# A minibinder for a Gemmatimonadaceae BLUF domain-containing protein

Target sequence: MTYSILVGIMAHAQTKNTARGITGILCYGSGQFLQALEGERDAVNALYHEIAADARHGSCQLMAVEEIAQRAFPEWTMKVVNWEDGDSARRRAMLEADTGLSVFSPQDMAAAHAATFLEHLAEMERELGS

Starting binder: QSPPRPTRFVFPPELSEEYRRRMPTIPTSPSQLREVLENMSLEDLEELLEDFENERYIASPYALVLLAEMGNNAEYIIEQLREVIAEKKAAQ

Predicted starting complex, target first:
């Protein structure tokens, strides 16, 4: 049955990510992506290299590498946020406050702004999905 | 001793120009998904199918996004990929 197969595939994918100990968030909009990965250093580095080595990606330049006091996305193996779904006025105000940008454009973000933006986006998503 | 602090990487997983051209609009319906797939090359379709068949979603931001937009219905995406691939091969 299609539903049973779907549940099995999703459970397996979450199990692989849980075994890696990686959590994070991926925001996309207008053909652009911004992603944070959190976890043990060797695991995060290995996953980043898998993503960057994929020929379907262009230049995959790190914006920030940091050791953090605690995870900002501990409940998600990988939260996916479509920037264009949701309250556009609230999202636009947050983007402008965090980054100074009027449109979602990761290539134009300062590294420190990108991390703050993703943390605030995660809090907004928690409010919606509580 | 304190446990090791977690590490965070922040980056924009930039897509190639080819993928960006086919991704100006994320598919939100079966017909939009079909249109996107039909505009992809056979080689790119087979690589995307490999992502889903081998469950490599986490290492493929496009596959992750596609999965999320299709309601986490990977089997449906696999079926559509297989159909489009078969159609393109038959047209060669």

Binding was never measured; all structures and effects described here were computed predictions.

## The binder's strand and loops

With I58G, A59I and V65A, the binder was expected to bind about as tightly as the starting design, the initial baseline. Gly58 gave up most of isoleucine's contact with target Asn17, Leu47 and Met78, and Ala65 lost target Phe33. Ile59 reached target Ile51 and made a backbone hydrogen bond to target His57. Gains may have offset losses, and the baseline stood.

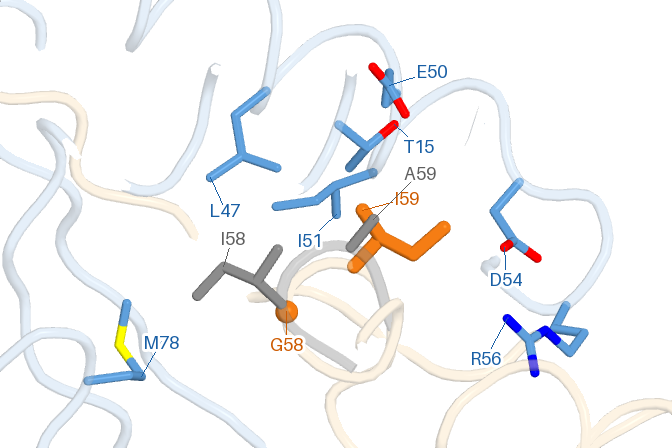
A59I and I58G near target Leu47, Glu50 and Ile51, with old side chains gray, new ones orange and target residues blue. Dashes in these pictures mark polar contacts in a single prediction; only those that persist from model to model count as bonds in the text.

Given P13K, the binder was predicted to bind no differently. Loop residue Pro13 had rested against target Phe33, Leu34 and Gln35. Lysine lost Leu34 but touched target His57 and hydrogen-bonded to Gln35 and the Phe33 backbone, apparently an even trade. Proline was kept.

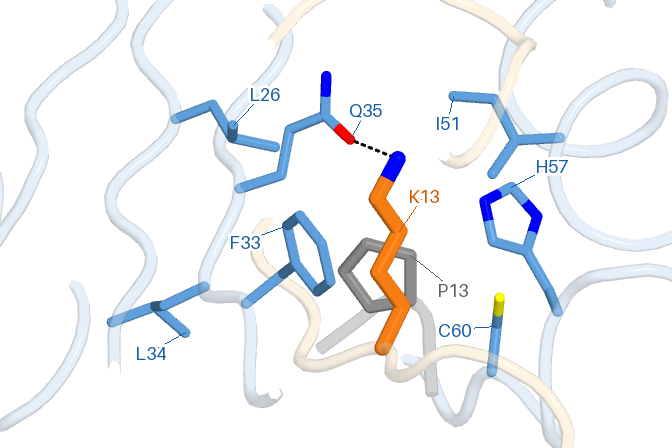
P13K near target Phe33, Gln35 and His57.

With F9A, predicted binding came out about equal to the baseline. Alanine shed the ring's contacts with target Val44, Asn45, Tyr48, Leu62 and Val65 but preserved the backbone hydrogen bond to target Leu37. This strand position may therefore have depended mainly on its backbone. Phe9 stayed.

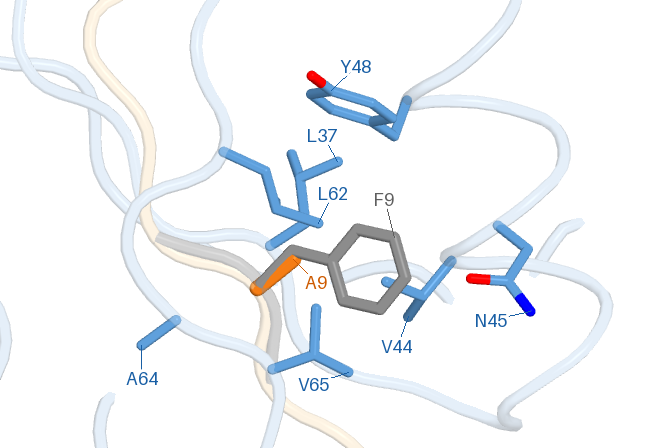
F9A near target Leu37, Val44 and Tyr48.

Modelled binding by the P12N, A59M and V65A variant trailed the baseline by a wide margin. Asn12 exchanged proline's contact with target Met63 for Pro106 and a backbone bond to Gln61. Met59 left target Glu50 and only grazed His57, while Ala65 kept both its partners. Lost loop rigidity or packing could have been responsible, but no single substitution could be blamed.

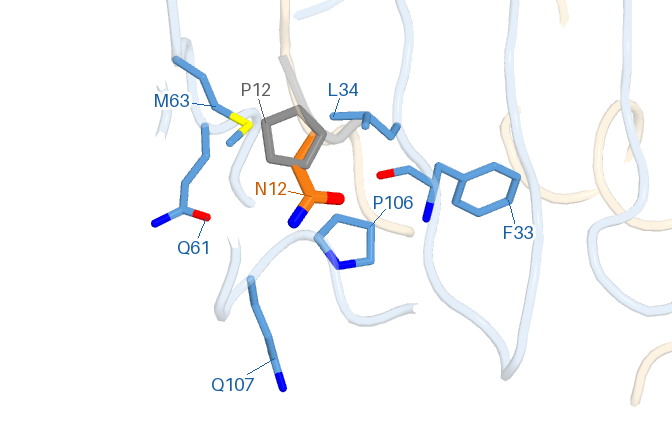
P12N near target Gln61, Met63 and Pro106.

## The helical face

With P61F, the binder was expected to bind more tightly. In the binder's fourth helix, phenylalanine met the same target residues as proline, Phe33, Ile51 and His57, and added a backbone hydrogen bond to His57. The ring plausibly filled this largely nonpolar site better, and replacing proline also freed a backbone NH. This variant became the baseline.

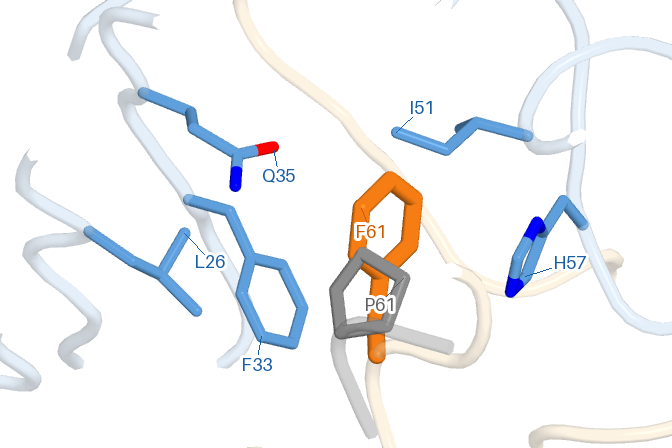
P61F near target Phe33, Ile51 and His57.

Given I26K, E55A and E75V, the binder was predicted to bind better. Lys26 touched target Tyr28, as isoleucine had. Loop residue Glu55 had contacted target Thr15 and hydrogen-bonded to the Lys16 backbone; alanine instead settled against Ala13 and Lys16.

In the fifth helix, where Glu75 had lacked a lasting partner, valine met target Tyr3, Leu6 and Val7. Binder Glu53 also reached target Ile9, and binder Tyr57 and Ala74 reached target Met10. Removing two carboxylates may have let the binder close against this hydrophobic target helix. All three substitutions entered the baseline.

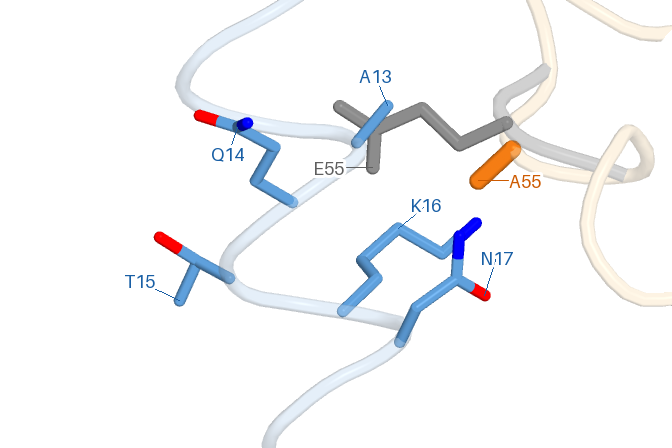
E55A near target Ala13, Thr15 and Lys16.

With L48V, F52I and Y57F, predicted binding came out much weaker than the baseline. The third-helix residues lost their faint contacts, Leu48 with target Arg56 and Phe52 with target Met10 and Ala13. Without its hydroxyl, loop residue 57 could not hydrogen-bond to target Asn17, and it also left Met10. Together, these losses probably loosened the helical face.

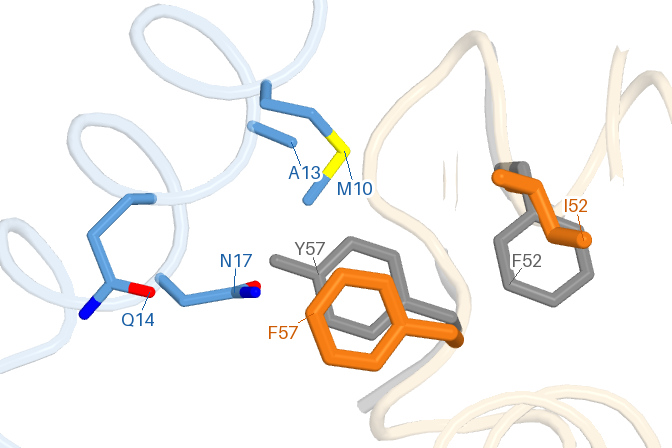
Y57F and F52I near target Met10, Ala13 and Asn17.

Modelled binding by the S16D, I58Q and V65M variant fell short of the baseline. Asp16 lost serine's hydrogen bond to the backbone of target Ala55, while Met65 kept valine's partners. Gln58 left target Asn17 and hydrogen-bonded to target Arg20 and the Ile22 and Thr77 backbones. Such bonds must repay the cost of displacing water and may not have done so here.

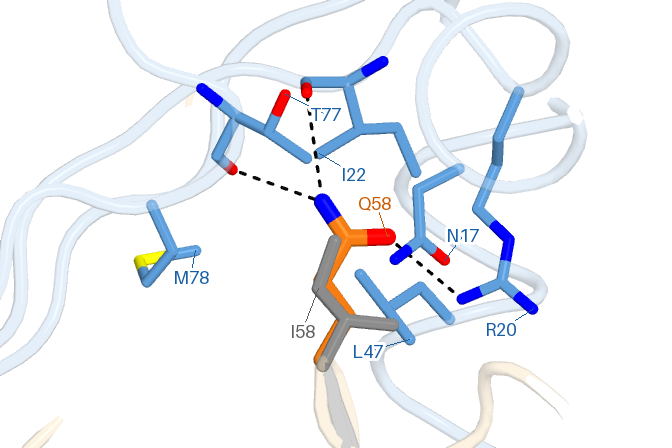
I58Q near target Arg20, Ile22 and Thr77.

## The strand and its neighboring sites

With F9Y, S16I and F61W, the binder was expected to bind far less tightly. Tyr9 kept its contacts and added a hydrogen bond to target Asn45. Ile16 lost the bond to target Ala55, and Trp61 lost both target Ile51 and the backbone bond to His57. Tryptophan may have been too large, although its effect was not isolated.

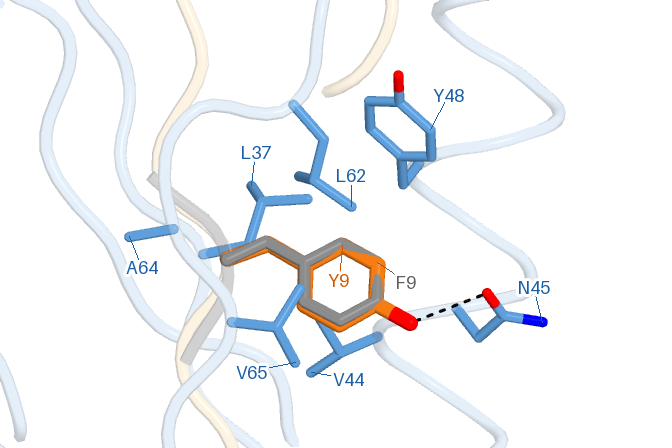
F9Y near target Asn45, Tyr48 and Leu62.

Given E69P, the binder was predicted to bind much worse. Glu69 had hydrogen-bonded to target Tyr28 and Asn82, whereas proline made no persistent contact. Losing those bonds, and perhaps distorting the fourth helix, appeared to outweigh any relief of repulsion from target Asp85.

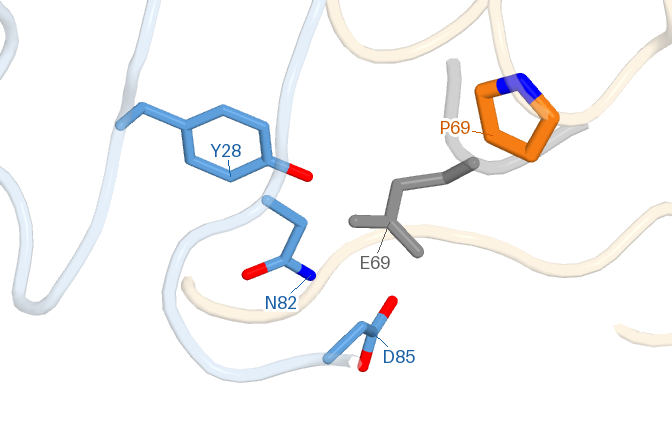
E69P near target Tyr28, Asn82 and Asp85.

With T7K, E14S and A55H, predicted binding came out weaker than the baseline. Lys7 kept its strand bond to target Gly39 and reached Glu67, but placed a positive charge beside target Arg41. Ser14 held target Gly58 only through the backbone. His55 added contact with target His12, while binder Tyr57 lost its bond to target Asn17. Repulsion or crowding could each have contributed.

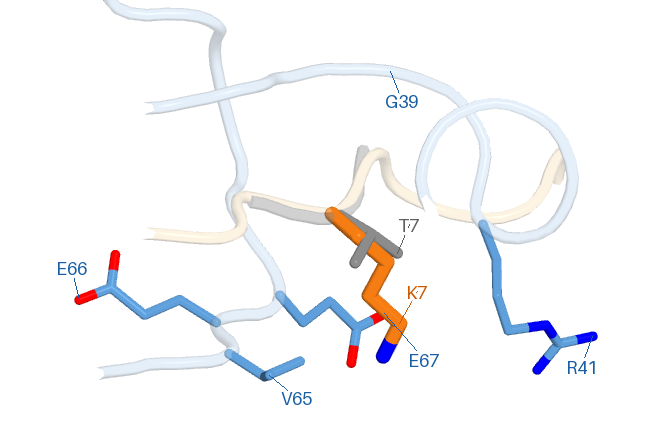
T7K near target Gly39, Arg41 and Glu67.

Modelled binding by the P13Y variant lagged far behind the baseline. Tyrosine made the same hydrogen bonds as lysine had, and extended to target Leu26, Ile51, His57 and Cys60. However, binder Phe61 lost target Ile51, and binder Val65 lost target Phe33. The rigid ring seemed to compete with the binder's own helix for space, which flexible lysine had avoided.

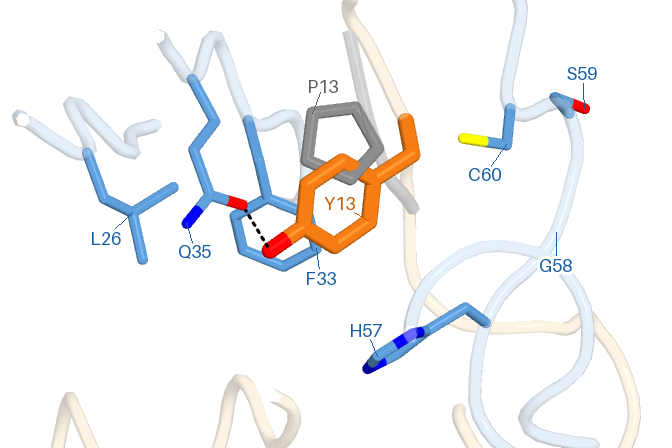
P13Y near target Leu26, Phe33 and His57.

## Around the target's first helix and sheet

With A55E, the binder was expected to bind less tightly. The restored glutamate touched target Ala13 and Lys16, as alanine had, but binder Tyr57 lost target Met10, Val75 lost target Val7, and Val65 lost target Phe33. This lone reversal suggested that alanine had contributed to the earlier gain by allowing a closer approach.

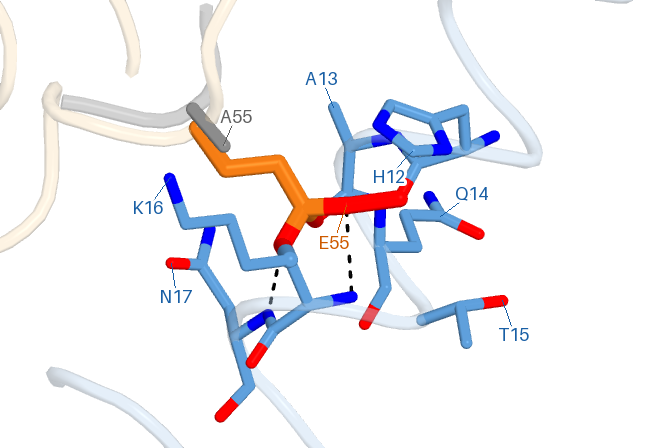
A55E near target Ala13 and Lys16.

Given V65F, the binder was predicted to bind far worse. Valine had touched both target Tyr28 and Phe33; phenylalanine retained only Tyr28. Alanine had also lost Phe33 in a variant with unchanged predicted binding, so excess bulk was a likelier cause than the missing contact.

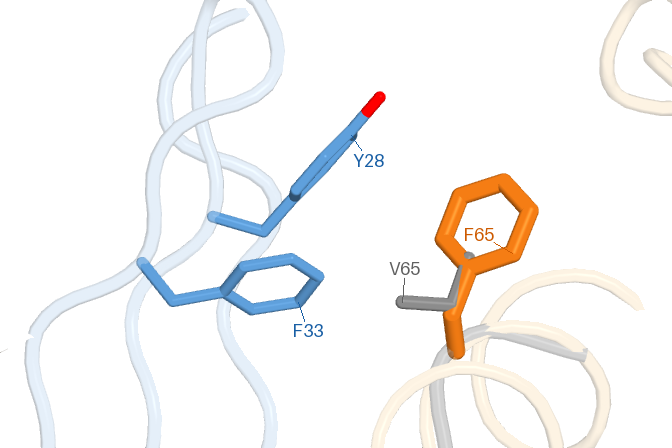
V65F near target Tyr28 and Phe33.

With L64M, predicted binding came out weaker than the baseline. In the fourth helix, leucine had spanned target Leu26, Met78 and Val80, and methionine missed Leu26. The branched side chain probably fitted this hydrophobic patch better than the more flexible, linear one.

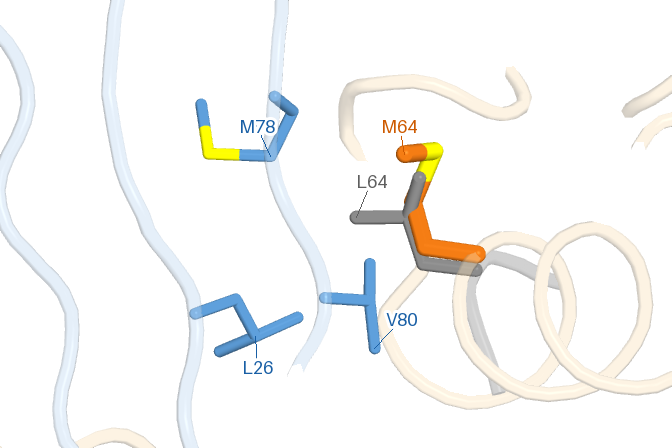
L64M near target Leu26, Met78 and Val80.

Modelled binding by the F52Q variant fell well below the baseline. Both side chains only brushed target Met10 and Ala13, so direct contacts did not explain the drop. Binder Glu47 lost packing against target Arg56, hinting that the ring had helped position the third helix.

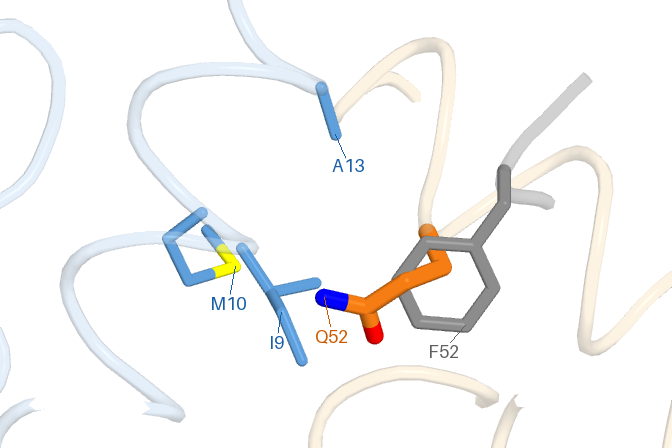
F52Q near target Met10 and Ala13.

With R82I, the binder was expected to bind just as tightly. Either side chain in this fifth-helix position touched only target Met1, suggesting a peripheral site indifferent to charge. Arginine was retained.

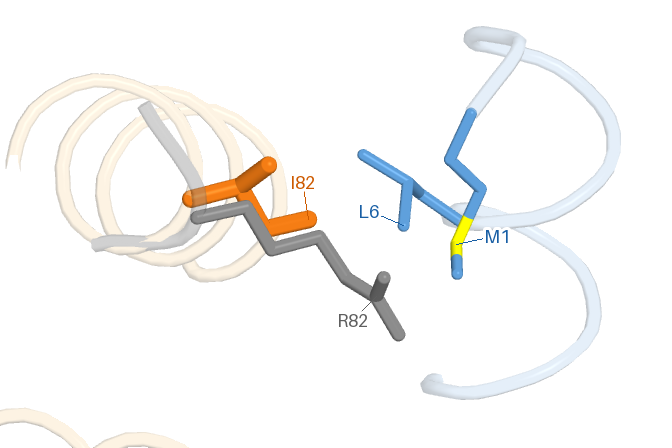
R82I near target Met1 and Leu6.

Given F11I, S16F and F61Q, the binder was predicted to bind much worse. Ile11 kept its strand bond and contacts with target Leu37 and Tyr48, but lost packing against Gln35, Ile51 and Leu62. Phe16 lost serine's hydrogen bonds to target Ala55 and Arg56. Gln61 gained side-chain bonds to target Gln35 and His57 but left Ile51. The polar gains apparently could not cover the combined losses.

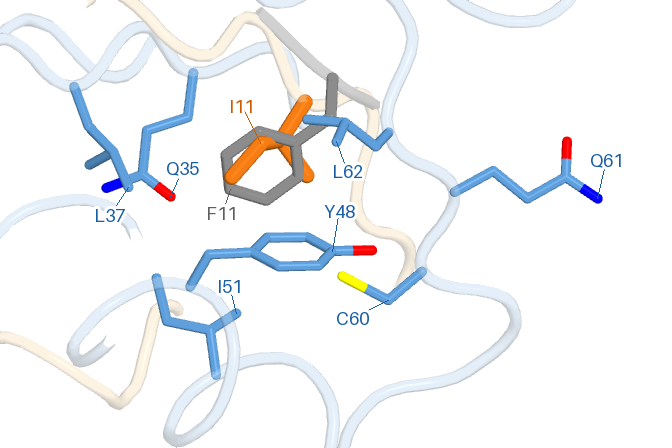
F11I near target Leu37, Tyr48, Ile51 and Leu62.

## What the predictions favored

The best design carried I26K, E55A, P61F and E75V. It had a confidently modelled interface and was predicted to bind far better than the starting binder.

Final binder: QSPPRPTRFVFPPELSEEYRRRMPTKPTSPSQLREVLENMSLEDLEELLEDFENARYIASFYALVLLAEMGNNAVYIIEQLREVIAEKKAAQ

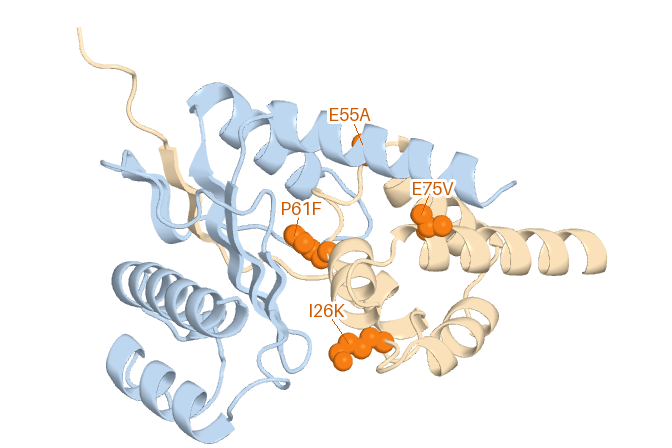
The final complex, with the target pale blue, the binder pale orange and substituted side chains as orange spheres.

The predictions favored a binder strand, residues 7 to 11, paired with the target's sheet through backbone hydrogen bonds. Binder Arg8, never varied, formed salt bridges with target Glu38, Glu66 and Glu119, as binder Glu47 and Asp51 did with target Arg56. The ring at position 9 was dispensable.

On the helical face, the models favored phenylalanine at 52 and 61, leucine at 64, a compact side chain at 65, alanine at 55 and hydrogen-bonding glutamate at 69. Binder Phe11, Ser16, Tyr57 and hydrophobic Val75 also appeared useful, though they were changed only in combinations.

The predictions disfavored bulky rings at 13 or 65, glutamate at 55, glutamine at 52 and proline at 69. Added contacts and hydrogen bonds did not reliably improve predicted binding, particularly when they displaced existing nonpolar packing.